# An antibody Fv against a Bacillota transcriptional repressor

The binder covers a mostly helical surface of a transcriptional repressor from Bacillota, where charged side chains mix with leucines and tyrosines. All structures and changes in binding described here are predictions, and none has been measured.

Target sequence: MERFTIQRKLILDAVSELGHARIKDISKYLEAESYNVSLATIYRNIDSLVNDDLLKKVTLNLKEDYYEIKNQPNHDHFICEKCGKIIDVAPKFNDQKEYVDDLGNLVTSIAVTYYGICKDCKQKSK

Starting heavy and light chains: VH: QVQLVESGGGVVQPGRSLRLSCAASGFIIGKKKVHWVRQAPGKGLEWVAVILARNIFIYYADSVKGRFTISRDNSKNTLYLQMNSLRAEDTAVYYCARREYDYGGDGSPETIWGQGTMVTVSS VL: DIQMTQSPSTLSASVGDRVTITCRASQSMSNNLAWYQQKPGKAPKLLIYKASTLASGVPLRFSGSGSGTEFTLTISSLQPDDFATYYCQQHILMWTFGQGTKVEIK

Here is the predicted structure of the unmutated complex.
């Protein structure tokens, strides 16, 4: 059985090239590749790819959902407050996912988001 | 400027192996899809392989499946093509190439090619 | 697998001639076709993308048309700089090239 349709392959290509992608970013990428597909089709494939653990929804304090490739080294995110760029950063905490904290709670995941001014925007303001 | 520079070509006997390198400058090779394309002397262009950004997929032409392996080393910003079990029909100039798009604007795409490296497979 | 077949393989023409090259795909493709020009000893240069859109810096005498399975590249008035080999290309994920058309001076 074909594991990947052409649409799933193209959406994975788009997300991998973009790094962090909204559905509209994926649509623009596919149009530039001369492959026109409706936003509804992209959304449906994104849902399927997330359910299959091929994509990860990146929950950020932003108005739109971003997606990234799931199978990557653990990382955190930096968001530039000037240009909106999302940058992968090395995690500074233990990347084991489960532990019991000092209060007895089972911690199942940690997500860290940094906000600030990216290198490129800092150089432009000089 | 974005540049690709191939190296590692040479003369080898059939059945032997050779590894080609493609050094990138002006972009991070691990974050972009990059192709290998070859051209036999006096012949047309033949696509060989592609590695997608972040190594999520690798595709090969049927003529090289099982013999060639595309890979990259992000610390050296370099793409590789490992060519095993070489045949006379693998004789060609090998290029690395990528399409560059302006996804945020209305700019024309560009295809960036290296200068090529010659591989000769002969007895 | 999409196969791309160009015709003619070789074309002799004079400066000022109108030149037409065709590319036929084994399967229907929307407009995901590009045309390249290659001169001896040099890497290919993109001329046309999306079947009919001129790439930046390409002279207006070049044009492309077609969709689906049949595509054409036209040079309205051949110039000395246009003697070269031309390739069509499908570029969705895995690239496929036509076998090429050499345009020679008559």
């Amino acid at each position: 059985m074909e594991r990947f349709t052409i649409q799933r392959k193209l959406i994975l290509d788009a997300v991998s090239e973009l790094g962090h992608a909204r559905i509209k970013d994926i649509s623009k990428y596919l149009e530039a590749e001369s492959y026109n597909v409706s936003l509804a089709t992209i959304y449906r494939n994104i849902d399927s790819l997330v359910n299959d653990d091929l994509l990860k929804k990146v929950t950020l304090n932003l108005k739109e959902d971003y997606y990234e490739i799931k199978n990557q080294p653990n990382h955190d995110h930096f968001i530039c407050e000037k240009c909106g760029k999302i940058i992968d950063v090395a995690p500074k905490f233990n990347d084991q996912k489960e532990y019991v904290d000092d209060l007895g709670n089972l911690v199942t995941s940690i997500a860290v988001t940094y906000y600030g001014i990216c290198k490129d925007c800092k150089q432009k303001s000089k | 400027q974005v540049q690709l520079v191939e190296s590692g070509g040479g003369v080898v006997q059939p059945g032997r192996s050779l590894r080609l390198s493609c050094a990138a400058s002006g972009f991070i090779i691990g974050k972009k899809k990059v192709h290998w394309v070859r051209q036999a002397p006096g012949k047309g262009l033949e696509w060989v392989a592609v590695i997608l950004a972040r190594n999520i997929f690798i595709y090969y032409a049927d003529s090289v499946k099982g013999r060639f392996t595309i890979s990259r080393d992000n610390s050296k910003n370099t793409l590789y093509l490992q060519m095993n079990s070489l045949r006379a029909e693998d004789t060609a100039v090998y290029y690395c190439a990528r399409r560059e798009y302006d996804y945020g604007g209305d700019g024309s795409p560009e295809t960036i090619w290296g200068q090529g490296t010659m591989v000769t497979v002969s007895s | 697998d999409i196969q791309m077949t160009q015709s003619p393989s070789t074309l002799s023409a004079s400066v000022g001639d109108r030149v037409t090259i065709t590319c036929r795909a084994s399967q229907s493709m929307s407009n995901n076709l590009a045309w390249y020009q290659q001169k001896p000893g040099k890497a290919p240069k993109l001329l046309i993308y999306k079947a009919s859109t001129l790439a930046s810096g390409v002279p207006l005498r070049f044009s492309g048309s077609g969709s689906g399975t049949e595509f054409t590249l036209t040079i309205s008035s051949l110039q000395p700089d246009d003697f070269a080999t031309y390739y069509c290309q499908q570029h969705i994920l895995m690239w496929t090239f036509g076998q090429g058309t050499k345009v020679e001076i008559k």

Numbering is sequential along each chain, and binder residues are marked heavy or light. Each step mutates the parent, meaning the best design so far.

## Around target Asp13 and Glu33

Q: What happens in step 1, heavy Y101V/light S30N?

A: The pair is predicted to boost binding and becomes the parent. Heavy Tyr101, in CDR-H3, lay against target Ala32 and Glu33 and hydrogen-bonded to the latter. Valine keeps only the Ala32 contact, so that bond seems dispensable. Light position 30 has no lasting contact with either side chain, and the credit cannot be divided.

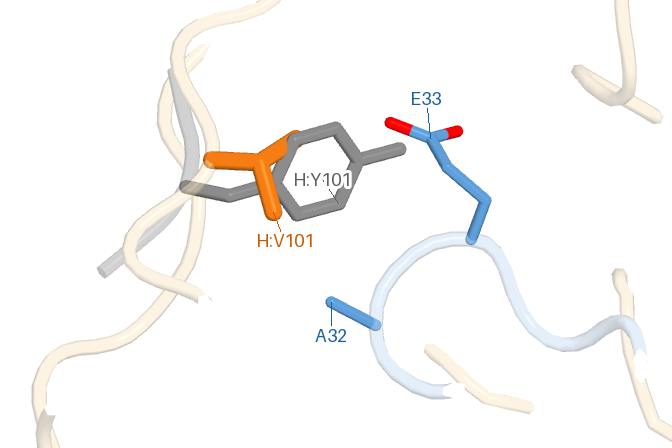
Heavy Y101V beside target Ala32 and Glu33, with the old side chain gray, the new one orange and target residues blue. The close-ups each come from a single predicted structure, whose polar contacts are dashed; the text follows the consensus of the predictions, so the two can differ.

Q: How does heavy K33R/light Q27D fare in step 2?

A: It ranks far lower, and the model cannot place it reliably. Heavy Lys33, in CDR-H1, forms a salt bridge with target Asp13, a backbone hydrogen bond with Glu17 and another hydrogen bond with Tyr29. Arginine keeps the charge but may not fit that network. Light Gln27 had no stable contact, though its replacement could also matter.

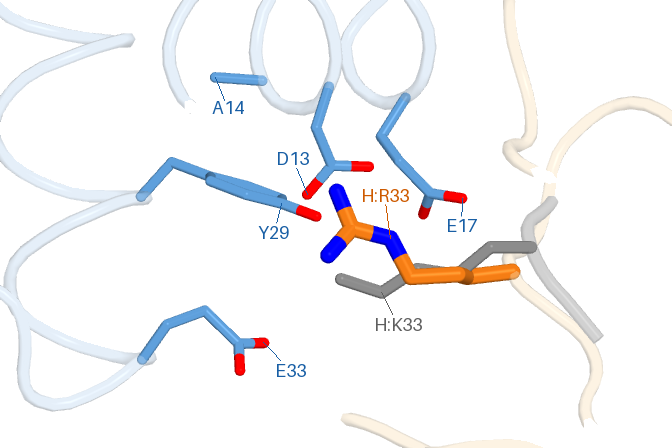
Heavy K33R among target Asp13, Glu17, Tyr29 and Glu33.

Q: What about step 3, heavy Y59F/R99E?

A: This is a large predicted loss, with no dependable pose. Heavy Tyr59 only grazes target Lys9, whereas heavy Arg99 forms a salt bridge with target Glu33. Putting one acid opposite another is the likelier cause.

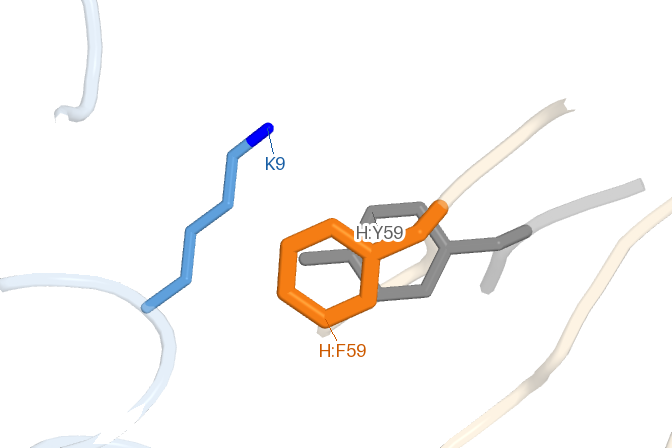
Heavy Y59F near target Lys9.

Q: What does heavy R99N do in step 4?

A: It too is predicted to diminish binding sharply, and its pose is uncertain. Neutral, shorter asparagine cannot form the salt bridge with target Glu33. This lone mutation suggests that losing arginine is costly even without introducing repulsion.

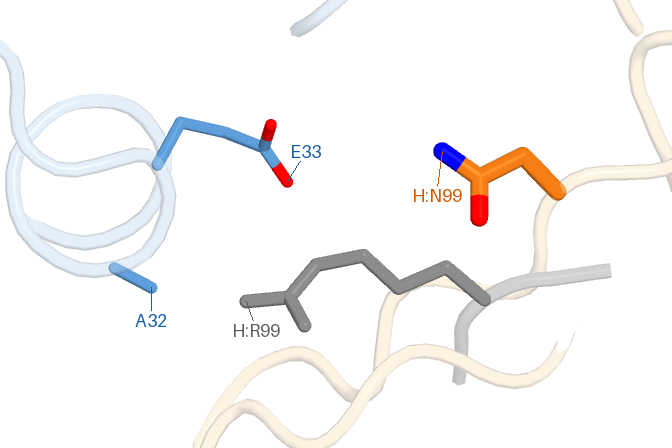
Heavy R99N near target Ala32 and Glu33.

## CDR-L3 and the target helix

Q: Step 5 is light L93A. What follows?

A: The variant is much less likely to bind, by the model, which finds no convincing placement. Light Leu93 rests against target Lys9, Leu10 and Asp13. Alanine is probably too short to cover this stretch of helix.

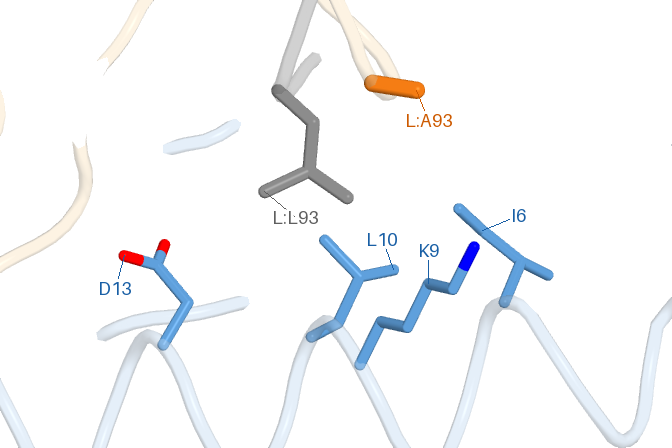
Light L93A facing target Ile6, Lys9, Leu10 and Asp13.

Q: And light I92K/L93G in step 6?

A: The design ranks far lower, again without a trustworthy pose. Glycine removes the leucine side chain entirely, while lysine puts a charge where light Ile92 met target Tyr35. Given step 5, the glycine could account for the result by itself.

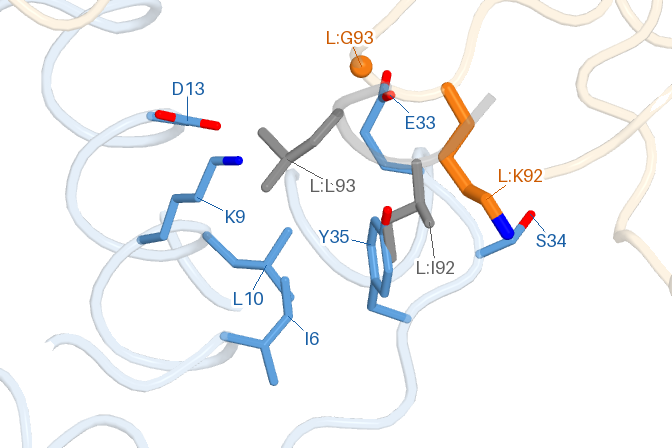
Light I92K/L93G near target Lys9, Leu10, Asp13 and Tyr35.

## The center and its neighboring loops

Q: Where does heavy K33S/F57M rank in step 7?

A: Far below the parent, with its placement unresolved. Serine cannot reproduce the salt bridge to target Asp13, and methionine replaces the CDR-H2 ring that lay on target Leu12. Either change could be responsible.

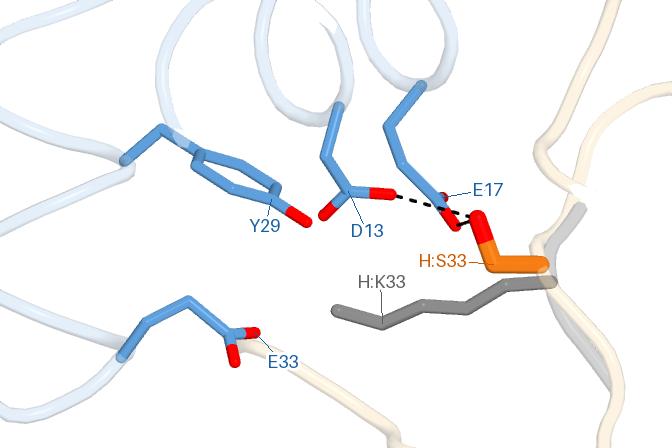
Heavy K33S with target Asp13, Glu17, Tyr29 and Glu33.

Q: What comes of step 8, heavy K33I/Y103M?

A: It is predicted to bind much worse, and no clear pose emerges. Isoleucine offers no charge to target Asp13, and methionine replaces a ring that touched target Leu18 and Tyr29. Every replacement of heavy Lys33 has accompanied a large predicted loss, which implicates the lysine without isolating it.

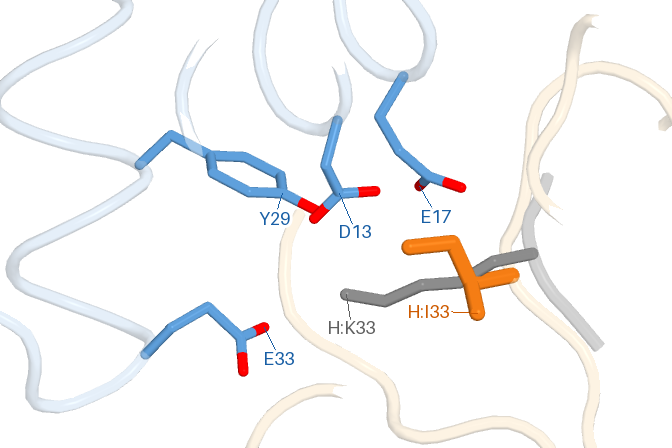
Heavy K33I with target Asp13, Glu17, Tyr29 and Glu33.

Q: How does step 9, heavy A53L/light H91K, compare?

A: The predicted loss is large and the pose doubtful. Heavy Ala53 sits against target Ser16 and Glu17, where leucine may lack room. Light His91 hydrogen-bonds to target Glu33, and lysine, despite its complementary charge, may not match that geometry.

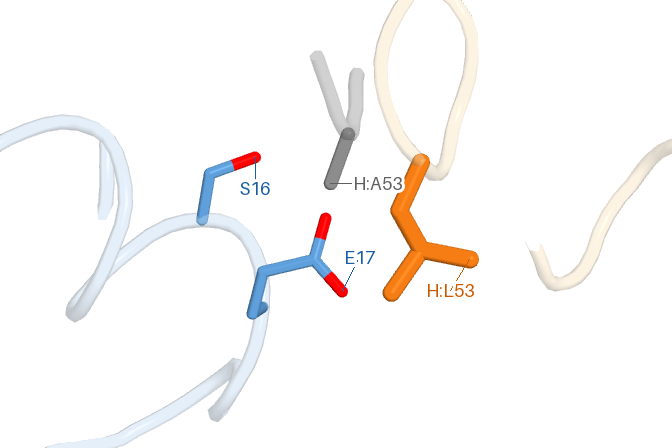
Heavy A53L beside target Ser16 and Glu17.

Q: What is the effect of heavy Y103F/light N32M in step 10?

A: The pair is predicted to diminish binding greatly, leaving no reliable pose. Phenylalanine retains the ring that met target Leu18 and Tyr29, dropping only the hydroxyl. Light Asn32, in CDR-L1, touched target Ser34 and hydrogen-bonded to the Glu33 backbone. The longer methionine may crowd that spot, but the two effects are not separated.

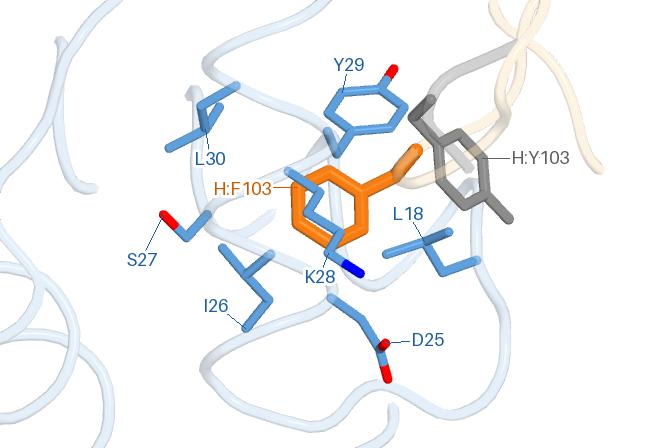
Heavy Y103F near target Leu18, Lys28 and Tyr29.

## Around target Ser16 and Glu17

Q: What does step 11, heavy R54H, change?

A: Predicted binding is about level, and the parent stays. Heavy Arg54 hydrogen-bonded to target Gln72 and the Ser16 backbone, while histidine simply rests against both residues. Target Glu17 gains a salt bridge with heavy Arg98 and a backbone hydrogen bond with heavy Lys32, but loses contact with heavy Ala53. Light Ile92 also leaves target Tyr35. These shifts may cancel out.

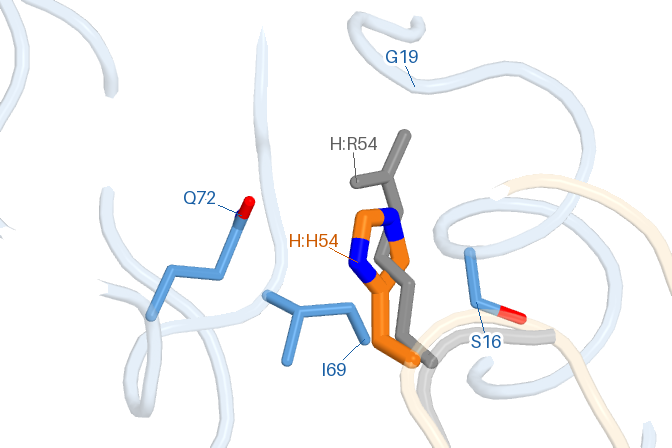
Heavy R54H near target Ser16, Gly19, Ile69 and Gln72.

Q: How does heavy K31P do in step 12?

A: By the model it is far less likely to bind, with no settled pose. Heavy Lys31 only brushes target Ser16 and Glu17, so contacts explain little. Proline restricts the backbone and may distort the loop carrying heavy Lys33.

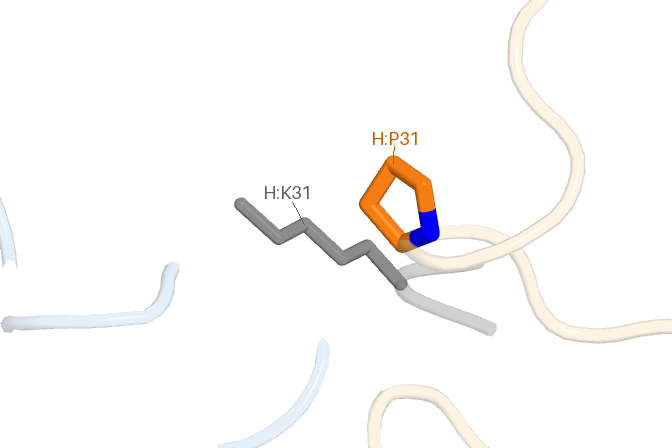
A close-up of heavy K31P.

Q: And heavy K32V in step 13?

A: It ranks lower. Both side chains only skim target Glu17, but heavy Lys33 stops packing against that residue and heavy Arg54 stops packing against target Ser16. Valine may shift the loops, or the lost positive charge near Glu17 may matter.

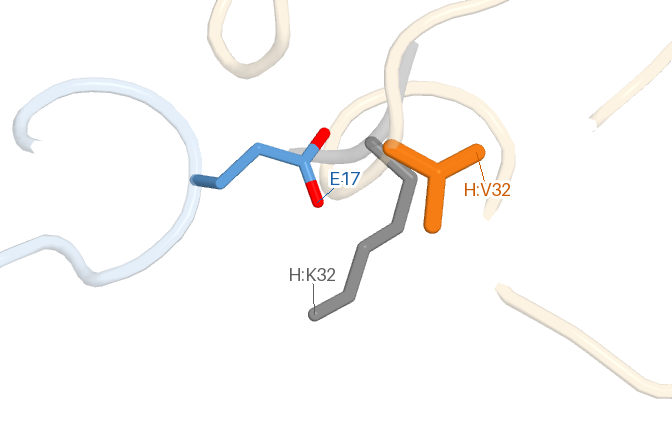
Heavy K32V near target Glu17.

## The flanks of the interface

Q: What results from light N32A in step 14?

A: A predicted gain, which makes this the new parent. Alanine gives up the hydrogen bond to the target Glu33 backbone and only lightly touches Glu33 and Ser34. Heavy Lys33 also loses its packing against target Glu17. Lost contacts do not explain a gain, but a small side chain may fit more easily here, consistent with the methionine in step 10.

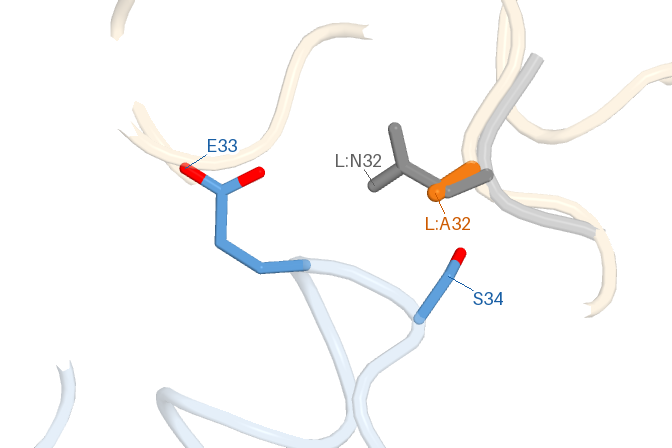
Light N32A beside target Glu33 and Ser34.

Q: How does step 15, heavy I56R/light L93Y, turn out?

A: It is predicted to bind worse. Heavy Arg56 keeps isoleucine's contact with target Ile69, adds Leu54 and hydrogen-bonds to the backbones of Asp53 and Lys70. Light Tyr93 keeps target Lys9 and Leu10 but trades Asp13 for Ile6. The new bonds may not repay the cost of confining a charged side chain, or tyrosine may fit the helix less well than leucine.

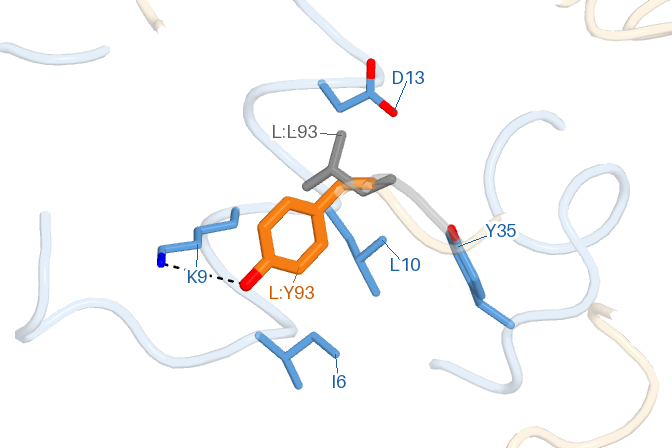
Light L93Y with target Ile6, Lys9, Leu10, Asp13 and Tyr35.

Q: What happens with heavy N55G/Y103L in step 16?

A: The design ranks higher, and both mutations are kept. Heavy Tyr103 touched target Leu18, Lys28 and Tyr29, whereas leucine touches only Tyr29. Heavy position 55 has no persistent contact before or after, though glycine may ease the turn of CDR-H2. Heavy Leu52 gains contact with target Leu12, and light Lys50 hydrogen-bonds to the target Ala32 backbone. The loops may be seated better, but neither mutation can take sole credit.

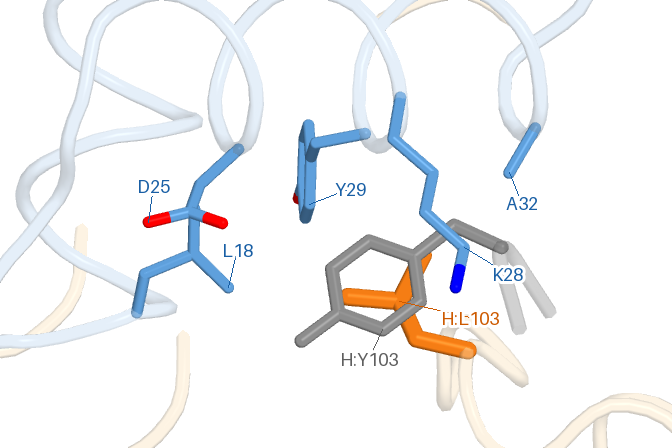
Heavy Y103L near target Leu18, Lys28, Tyr29 and Ala32.

## The whole interface

The best design overall carries heavy N55G/Y101V/Y103L and light S30N/N32A. It is predicted to bind far better than the start, with moderate confidence in the modelled interface.

Final sequences: VH: QVQLVESGGGVVQPGRSLRLSCAASGFIIGKKKVHWVRQAPGKGLEWVAVILARGIFIYYADSVKGRFTISRDNSKNTLYLQMNSLRAEDTAVYYCARREVDLGGDGSPETIWGQGTMVTVSS VL: DIQMTQSPSTLSASVGDRVTITCRASQSMNNALAWYQQKPGKAPKLLIYKASTLASGVPLRFSGSGSGTEFTLTISSLQPDDFATYYCQQHILMWTFGQGTKVEIK

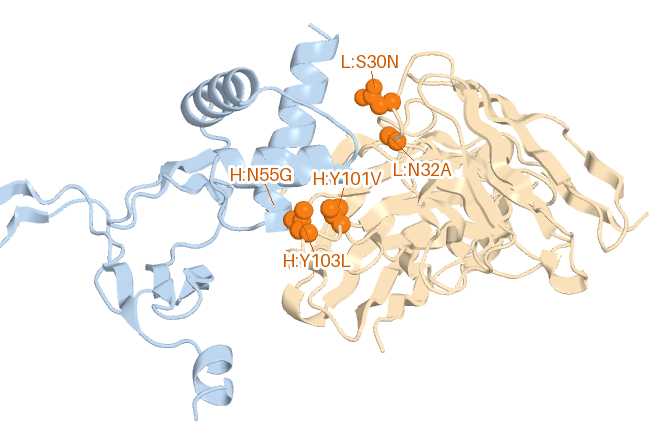
The final complex, with the target pale blue, the binder pale orange and side chains that differ from the start as orange spheres.

The predictions favor positive partners for the target's acids: heavy Arg99 for Glu33 and, on less direct evidence, heavy Lys33 for Asp13. They also favor leucine at light 93, spanning target Lys9, Leu10 and Asp13. Heavy Leu52 and Phe57 supply hydrophobic cover for target Leu12, and small heavy Ala53 fits against target Ser16 and Glu17, although none of these three was tested alone.

Near target Tyr29 to Ser34, the predictions lean toward modest nonpolar side chains: alanine at light 32 and, as parts of paired mutations, valine at heavy 101 and leucine at heavy 103. Heavy 54 accepts either arginine or histidine. The model argues against removing the two central positive charges, shrinking light Leu93, or placing proline at heavy 31 or valine at heavy 32. Extra hydrogen bonds do not reliably bring a predicted gain on this surface.